Researcher: The target is the bacterial pyrimidine monooxygenase RutA: MSTTKKATEVGVFIPVGNNGWVASVNAPPTPGNYEHNLQVTRLAEQLGFDFALSMAKWRGYGGPSRHWDTTLESLTTMAALAQATSSIKIWGTVHMMIFPPAVVAKMVSTIDQISNGRVGLNLVSGSNPHDLGQLGLWKPLDHAGRYELADEWIKVVKRLWTEDRVDHKGRFYELTDCMSNPKPSRPPTLICAGASDRGFQFTIDNCDASFFTASDDDASLQRGKRAKELAAKAGKPEFKSYGLFTLIPGETDALAQARLDHFDDGVDRIALATQTAEYSSDVSAKQNFAAQYFIDQGARVSSVLGGAMTGSAETLARRVARTIIEAELDGITLIVPDFIEDLRFVGERVLPLLEEFGVTTRAGATTRAAA

The starting minibinder is: SEVEAFRKQLRALQEQYMDKFMNGDETLDAVFEAFYDEAKDLAGDNPDFQEAAFASQAQLLDRMFMYKLIT

In silico complex, binder last:
Amino acid sequence: MSTTKKATEVGVFIPVGNNGWVASVNAPPTPGNYEHNLQVTRLAEQLGFDFALSMAKWRGYGGPSRHWDTTLESLTTMAALAQATSSIKIWGTVHMMIFPPAVVAKMVSTIDQISNGRVGLNLVSGSNPHDLGQLGLWKPLDHAGRYELADEWIKVVKRLWTEDRVDHKGRFYELTDCMSNPKPSRPPTLICAGASDRGFQFTIDNCDASFFTASDDDASLQRGKRAKELAAKAGKPEFKSYGLFTLIPGETDALAQARLDHFDDGVDRIALATQTAEYSSDVSAKQNFAAQYFIDQGARVSSVLGGAMTGSAETLARRVARTIIEAELDGITLIVPDFIEDLRFVGERVLPLLEEFGVTTRAGATTRAAA
Amino acid sequence: SEVEAFRKQLRALQEQYMDKFMNGDETLDAVFEAFYDEAKDLAGDNPDFQEAAFASQAQLLDRMFMYKLIT
């Protein structure tokens, strides 16, 4: 028995976009508004969750479900949630191509004061031609160019957080005698999801943690272990990895599966086709091979994003615990279809059971003590 | 069972295509189409294998969506 095993961190990926991650007309009510996200975030805090993470999305996908046609801006939402909570960490997402680094440096320092040191930042360097295009901010950088921009961007942010005045002249940014106050009270937590060789190197070099979708198949487990090995070789033994899980609970495995089947019965094929076109060589959904696949009514499609695990509390606890242990995860981030009822179910029934499978969480201990 | 072994083969194939996608050398539609063609060829005329291949295709697409969302 290892005495060095620390509690696994537990977070929620809050549904700032309508429908959450269920692209279906049968999605549970998820309006993508502040009131609902406040309710979700306060519930997560009450359940003992360690953090809340918000996504950044600017353009929705339409369809009968109007999927993500309503989304909140990530940093402003997290500032408000920081004020409305007391202990849960507040992690926002920024697209580095959208916001100049000096602007974000001040935004994060401001949220640091509002949250009393709970702010963190998920860094996005990826290409999203629909979001960035509609904003007039699209830059046709290749993969390497995007990470050169990211390197410069985060270097400028970190200098502004620590130095009185910054002079900087680089490929993408130039600052002359630039000041930025206030300074954060502590280094804000930095997270990145880049999983290519270059993206992962960026994350090791600049961030405290990586963030990726988790799965309990052997290949995904080995990828998680390799990430920890590479961080240790880079001299970062404190580097953390967080796995993203989409959980669909039910009283039994069969009832959980029936919930997924119900969501899939209402799948929004138009929204999914539009989403597919966003990351394809032809942005027109009608002309895209993969988009036509979704329009074909006979095609089998999933409405729930993120590699959904269905099951009873015991089934979910066993699968999640195995994944945490074998992929050597330091934390998990949760998506559920109903961010009130399912989050309560997971917090009260799944997380305490993780201990029976060798995984301790503060959330599981919190809910066990309250019962 | 033969279908469970085939599902493992499809998952291994998914990892190969996910690596290509994550390295940024191929678009989503190019990766999805290439996986679709190879999985279909492997499934042949077996209806159980065809069903597994369709499920694996949907799973790959979901993985690519989430990767692009969070990166």
């Amino acid at each position: 028995m290892s005495t060095t095993k620390k509690a696994t961190e537990v977070g929620v990926f809050i549904p700032v976009g309508n429908n959450g991650w269920v692209a279906s007309v049968n999605a549970p009510p998820t309006p993508g508004n502040y009131e609902h996200n406040l309710q979700v975030t306060r519930l997560a805090e009450q359940l003992g969750f360690d953090f809340a993470l918000s996504m950044a999305k600017w353009r929705g996908y339409g369809g009968p479900s109007r999927h993500w046609d309503t989304t909140l801006e990530s940093l402003t939402t997290m500032a408000a949630l920081a004020q409305a909570t007391s202990s849960i960490k507040i992690w926002g997402t920024v697209h580095m191509m959208i916001f100049p680094p000096a602007v974000v440096a001040k935004m994060v320092s401001t949220i640091d004061q509002i949250s009393n040191g709970r702010v963190g930042l998920n860094l996005v360097s990826g290409s999203n031609p629909h979001d960035l295009g509609q904003l007039g901010l699209w830059k046709p950088l290749d993969h390497a160019g995007r990470y050169e921009l990211a390197d410069e961007w985060i270097k400028v942010v970190k200098r502004l957080w620590t130095e009185d005045r910054v002079d900087h002249k680089g490929r993408f940014y130039e600052l002359t005698d630039c000041m930025s106050n206030p300074k954060p009270s502590r280094p804000p937590t930095l997270i990145c999801a880049g999983a290519s060789d270059r993206g992962f190197q960026f994350t090791i070099d600049n961030c405290d943690a990586s963030f990726f979708t988790a799965s309990d198949d052997d290949a995904s487990l080995q990828r998680g272990k390799r990430a920890k090995e590479l961080a240790a070789k880079a001299g970062k033994p404190e580097f953390k990895s967080y796995g993203l899980f989409t959980l669909i609970p039910g009283e039994t495995d069969a009832l959980a599966q029936a919930r997924l089947d119900h969501f899939d019965d209402g799948v929004d094929r138009i929204a999914l086709a539009t989403q597919t076109a966003e990351y394809s060589s032809d942005v027109s959904a009608k002309q895209n091979f993969a988009a036509q696949y979704f329009i074909d009514q006979g095609a089998r499609v999933s409405s729930v994003l993120g590699g959904a695990m269905t099951g009873s509390a015991e089934t979910l606890a066993r699968r999640v615990a195995r994944t945490i242990i074998e992929a050597e995860l330091d934390g998990i981030t949760l998506i559920v279809p109903d961010f009130i009822e399912d989050l309560r179910f997971v917090g009260e029934r799944v997380l305490p059971l993780l201990e029976e499978f060798g995984v301790t969480t503060r959330a599981g201990a919190t809910t066990r003590a309250a019962a | 069972s033969e279908v469970e072994a085939f599902r493992k083969q499809l998952r291994a194939l998914q990892e190969q295509y996910m690596d290509k996608f994550m390295n940024g050398d191929e678009t989503l539609d190019a990766v999805f189409e290439a996986f679709y063609d190879e999985a279909k060829d492997l499934a042949g005329d077996n209806p159980d294998f065809q069903e597994a291949a369709f499920a694996s295709q949907a799973q790959l697409l979901d993985r690519m969506f989430m990767y692009k969302l969070i990166t």

Modeller: All the structures and outcomes here are computed predictions, untested by experiment.

Researcher: Can I order the binder mutant Phe65→Leu without worrying about losing binding?

Modeller: Yes, predicted binding improves. On the binder's third helix, leucine keeps phenylalanine's contacts with target Gln275, Thr276, Phe294 and Leu305, and may fit that space more comfortably than a ring. This mutant becomes the template for further edits.

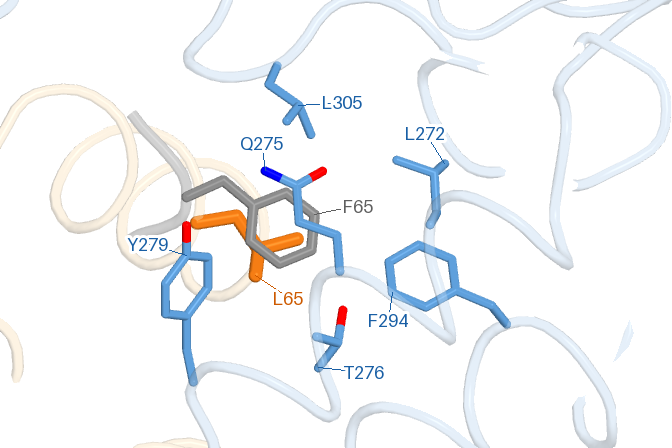
Phe65→Leu, with the old side chain gray, the new one orange and target residues, including Thr276, Phe294 and Leu305, blue. These views use one predicted model apiece and draw its polar contacts as dashes; some don't hold up in repeat predictions, and the text doesn't count them.

Researcher: Is it true that Leu28→Ala would leave binding unaffected?

Modeller: No, predicted binding drops. Leucine on the second helix rests against target Tyr279, which alanine hardly reaches, so lost hydrophobic contact is the likely cost. Leucine stays.

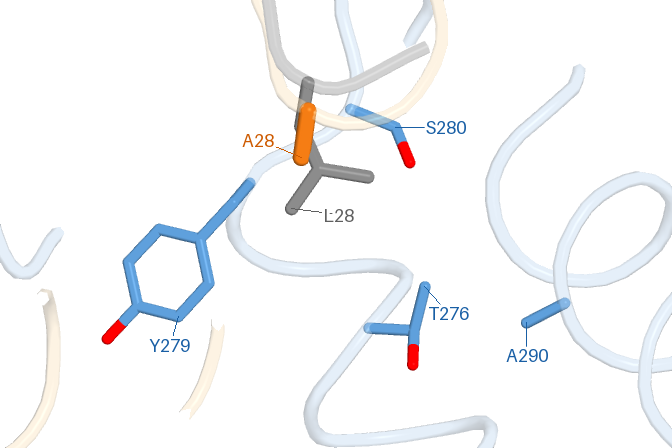
Leu28→Ala beside target Tyr279 and Ser280.

Researcher: Is Asp29→Lys an upgrade?

Modeller: No, more of a predicted sidegrade. This second-helix aspartate hydrogen-bonds to target Ser280 and the Ala290 backbone. Lysine instead forms a salt bridge with target Asp282 and touches Phe289, apparently an even trade. The template is unchanged.

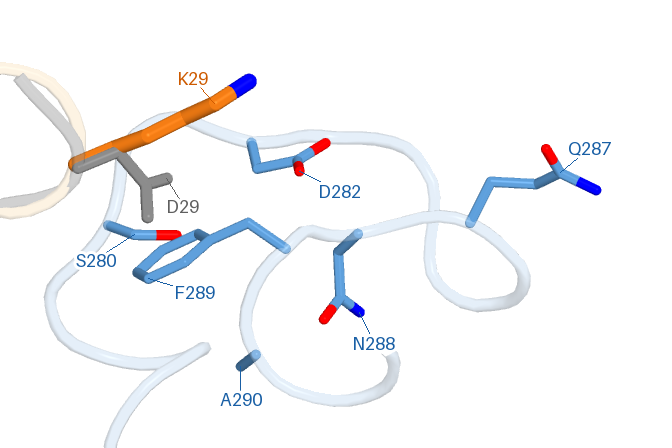
Asp29→Lys near target Ser280, Asp282, Phe289 and Ala290.

Researcher: Can I order Ile70→Phe without risking binding?

Modeller: No, binding is expected to drop. At the third helix's end, isoleucine sits against target Ala193 and Phe211. Phenylalanine also reaches target Phe13 and Leu244, but binder Met66 loses its contact with that leucine and binder Tyr67 loses a hydrogen bond. The ring may crowd its neighbours, and it is not kept.

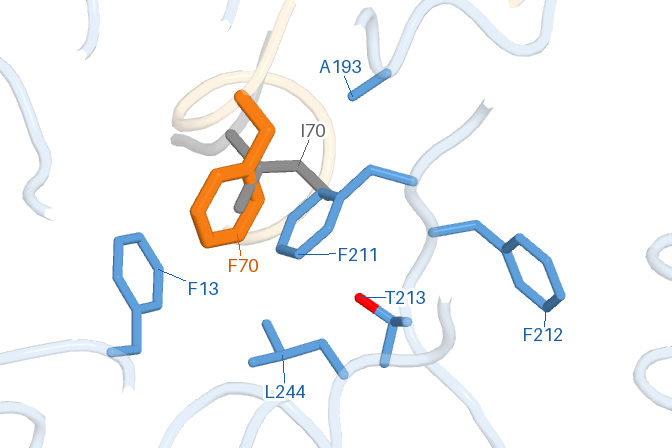
Ile70→Phe among target Phe13, Ala193, Phe211 and Leu244.

Researcher: Would Asp62→Ser leave binding unaffected?

Modeller: No, predicted binding rises. The third-helix aspartate lies against target Leu305, whereas serine hydrogen-bonds to the backbone of target Gly306. A small, neutral hydroxyl probably suits this loop better than a charge. Ser62 joins the template.

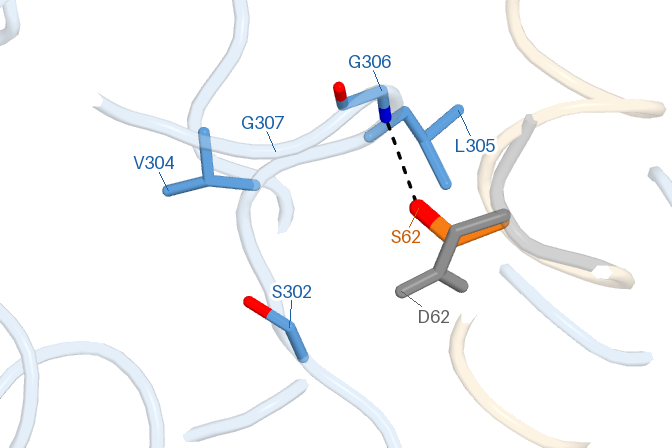
Asp62→Ser beside target Leu305, Gly306 and Gly307.

Researcher: Is Asp29→Ser an upgrade?

Modeller: No, it is modelled as a sidegrade. Serine keeps the hydrogen bond to target Ala290 and adds others to Asn288 and the Phe289 backbone. Meanwhile binder Asp19 loses its salt bridge to target Arg223, perhaps offsetting them. Aspartate stays.

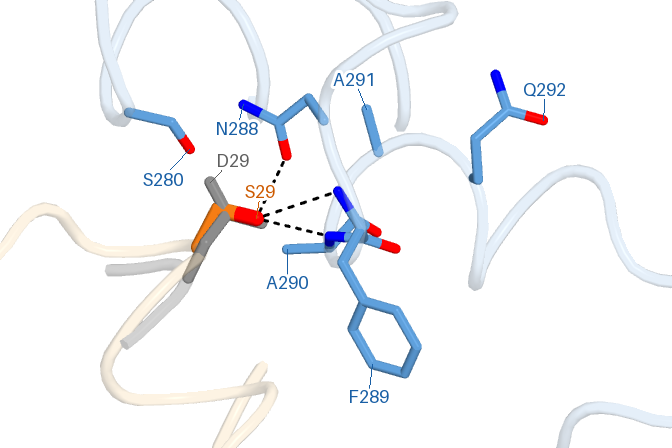
Asp29→Ser near target Asn288, Phe289 and Ala290.

Researcher: Can I safely order Asn23→Leu together with Ile70→Ser?

Modeller: No, predicted binding falls sharply. The first-helix asparagine touches target Ser196 and hydrogen-bonds to the Asp197 backbone; leucine makes no lasting contact. Serine gives up isoleucine's packing against target Phe211. Either loss could matter, and neither edit is kept.

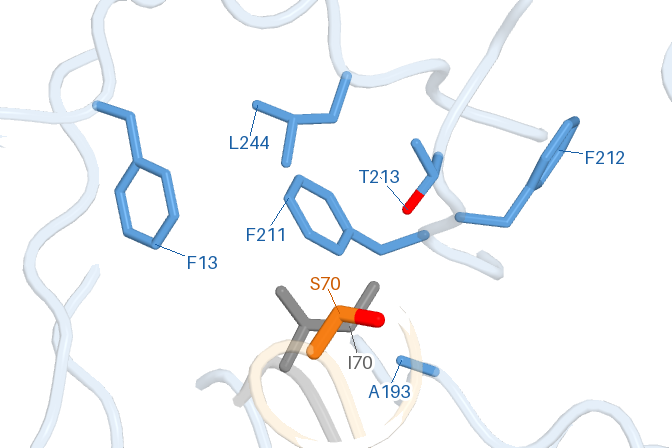
Ile70→Ser among target Ala193, Phe211 and Thr213.

Researcher: Is it true that Leu65→Ala would make no difference?

Modeller: No, computed binding weakens. Alanine still touches target Tyr279 and Leu305 but loses Gln275 and Thr276, suggesting it is too short to fill the site. The template keeps leucine.

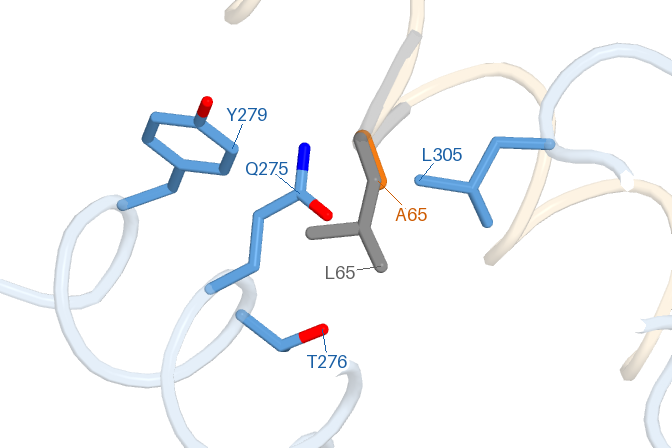
Leu65→Ala among target Gln275, Thr276, Tyr279 and Leu305.

Researcher: Is Phe32→Asp with Lys68→Arg an upgrade?

Modeller: No, a predicted sidegrade, so neither is adopted. On the second helix, aspartate only grazes target Ala290, where phenylalanine packs. On the third, arginine behaves like lysine, lying against target Tyr279 and near the similarly charged Arg146. The contacts don't explain why the lost packing is tolerated.

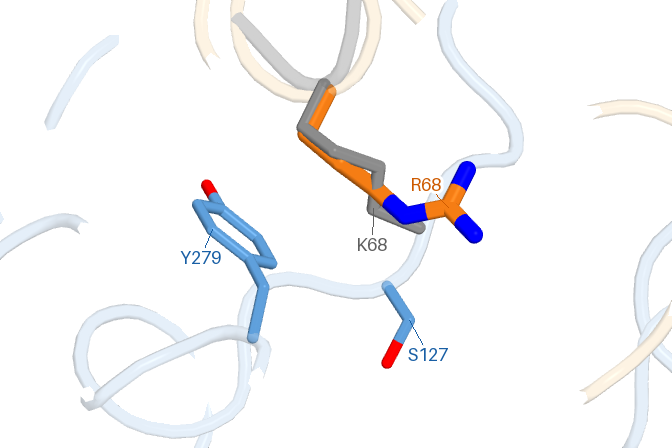
Lys68→Arg beside target Ser127 and Tyr279.

Researcher: Can I order Glu33→Ser without losing binding?

Modeller: Yes, binding is expected to hold steady. This second-helix glutamate has no persistent contact in the template, and serine merely brushes target Phe289, so little seems at stake. Glutamate stays.

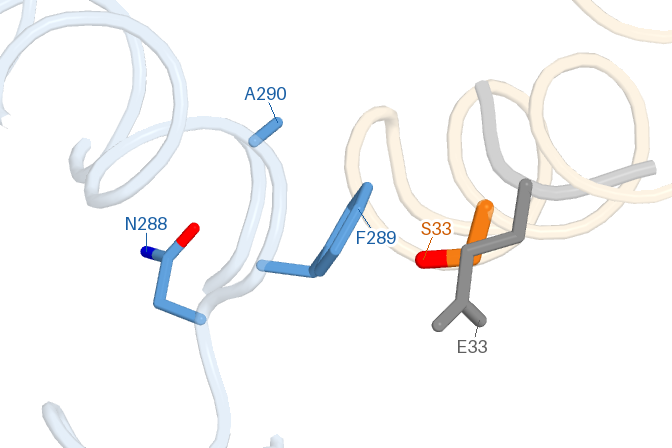
Glu33→Ser near target Asn288, Phe289 and Ala290.

Researcher: Would Phe54→Gln plus Ile70→Leu leave binding unaffected?

Modeller: No, predicted binding rises. On the third helix, glutamine gives up phenylalanine's contact with target Ala299. Leucine keeps target Phe211 and exchanges Ala193 for Phe13 and Leu244. It may fit those hydrophobic strand residues without a ring's bulk, but neither edit can be credited alone. Both enter the template.

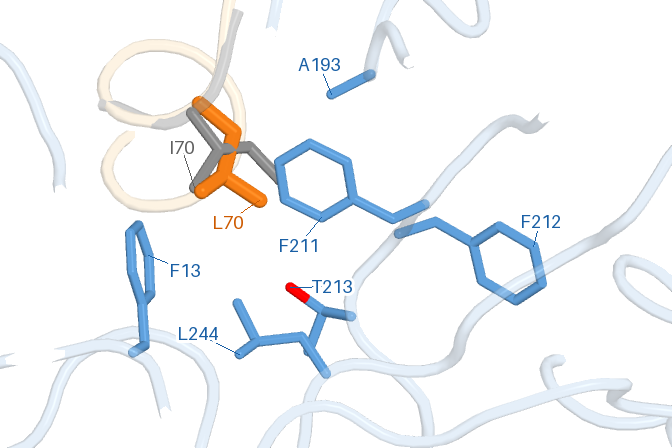
Ile70→Leu among target Phe13, Ala193, Phe211 and Leu244.

Researcher: Is Glu33→Tyr an upgrade?

Modeller: No, a sidegrade by prediction. Glutamate now touches target Phe289; tyrosine spreads across target Asn288 to Ala290 and hydrogen-bonds to the backbone. Binder Asp29 and Phe32 lose contacts there, so tyrosine may simply replace their contribution. The template stands.

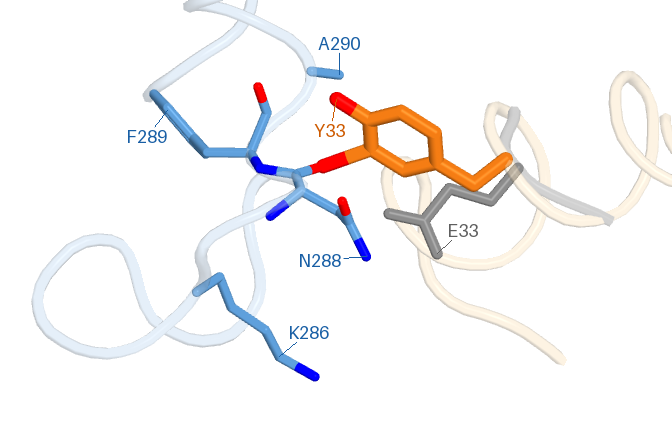
Glu33→Tyr beside target Asn288, Phe289 and Ala290.

Researcher: Can I order Asn23→Lys with Ala58→Ile without sacrificing binding?

Modeller: No, modelled binding drops. Lysine only skims target Ser196 and Asp197, losing asparagine's hydrogen bond. Isoleucine, on the third helix, keeps target Tyr293 and adds Val301. The lost bond is a plausible cause, though the edits are not separated. Neither carries forward.

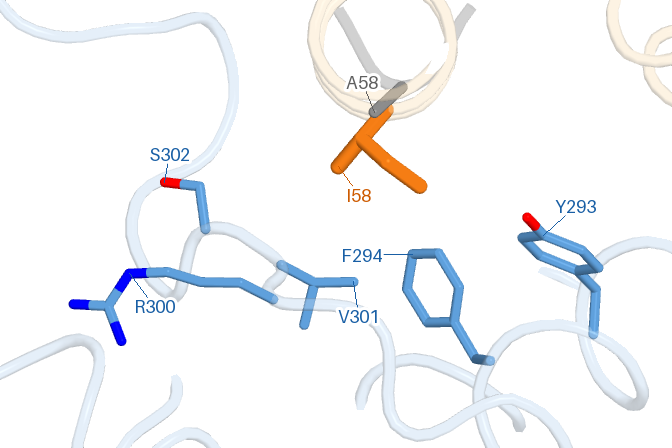
Ala58→Ile near target Tyr293 and Val301.

Researcher: Is it true that Arg63→Asp would leave binding unaffected?

Modeller: Yes, predicted binding is essentially unaffected. The third-helix arginine sits near target Arg223, while aspartate just grazes target Gly306. Removing the like-charge pairing brings no evident benefit, so any repulsion may be weak. Arginine stays.

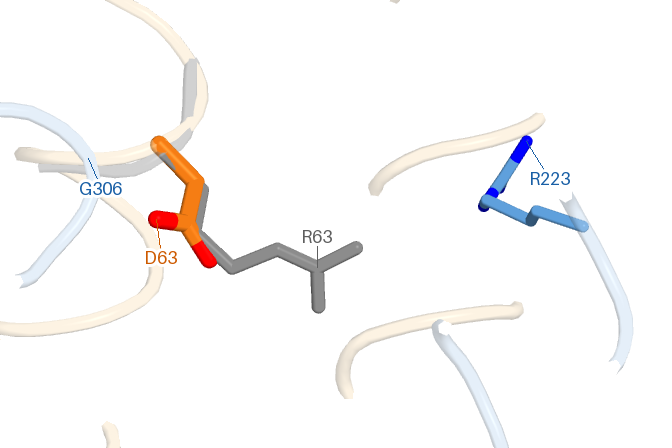
Arg63→Asp with target Arg223 and Gly306.

Researcher: Is Leu65→Tyr an upgrade?

Modeller: No, a large predicted downgrade. Tyrosine retains leucine's partners and adds hydrogen bonds to target Leu272 and Thr276. However, binder Ala58 and Leu61 lose contacts, and binder Asp19 loses its salt bridge. The larger side chain may shift the binder, consistent with leucine also beating phenylalanine. Leucine remains.

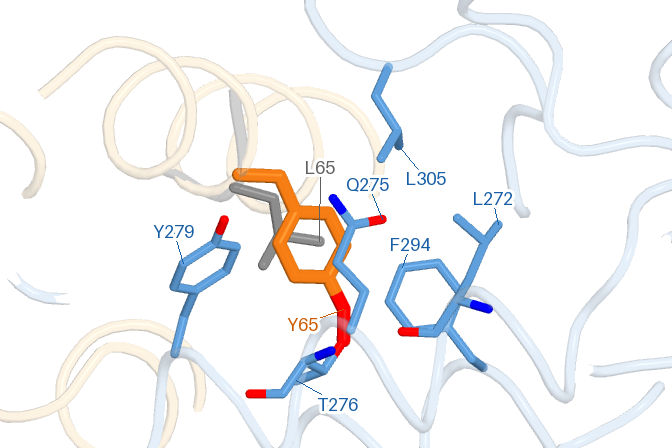
Leu65→Tyr among target Leu272, Thr276, Tyr279 and Phe294.

Researcher: Can I order Ala5→Glu without worrying about binding?

Modeller: Yes, predicted binding holds steady. Neither side chain at this first-helix position makes lasting contact with the target. The template keeps alanine.

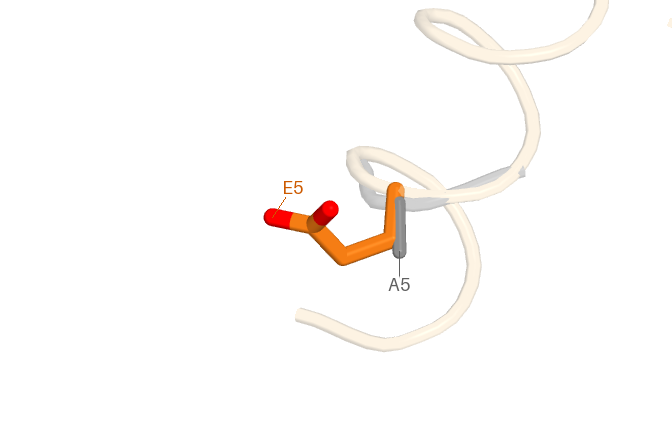
Ala5→Glu, with no target residue close enough to be drawn.

Researcher: Which design ranks best overall?

Modeller: The one combining Phe54→Gln, Asp62→Ser, Phe65→Leu and Ile70→Leu. Its predicted binding is far better than the starting design's, with a confidently modelled interface. Its sequence is: SEVEAFRKQLRALQEQYMDKFMNGDETLDAVFEAFYDEAKDLAGDNPDFQEAAQASQAQLLSRMLMYKLLT

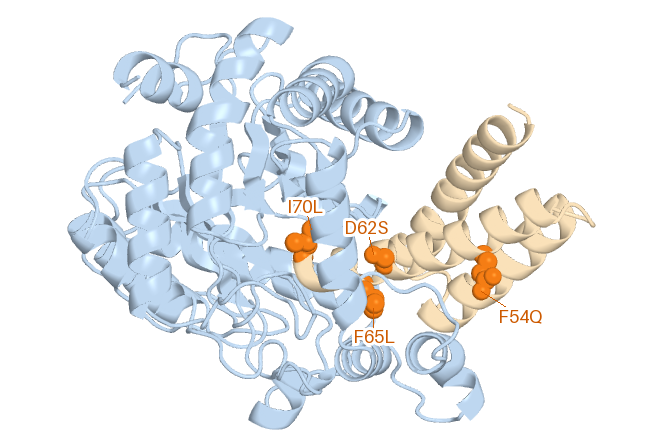
The final complex, with the target pale blue, the binder pale orange and side chains that differ from the start as orange spheres.

Researcher: What does this target want from a binder?

Modeller: The predictions favor medium-sized aliphatic side chains on the third helix: binder Leu65 against target Thr276, Tyr279, Phe294 and Leu305, and binder Leu70 against target Phe13, Phe211 and Leu244. They also favor leucine at binder position 28, covering target Tyr279, and a small, neutral hydrogen-bonding residue at 62, facing target Gly306.

On the first helix, binder Asn23 looks worth keeping, although it is changed only in pairs. Salt bridges join binder Arg11 to target Asp217, and binder Glu15 and Asp19 to target Arg223, but no edit probes them directly.

The predictions disfavor aromatic rings at binder positions 65 and 70, alanine at 28 or 65, and possibly serine at 70. Positions 5, 29, 33 and 63 tolerate the substitutions tried. Extra contacts alone are a poor guide, especially when neighbouring residues lose theirs.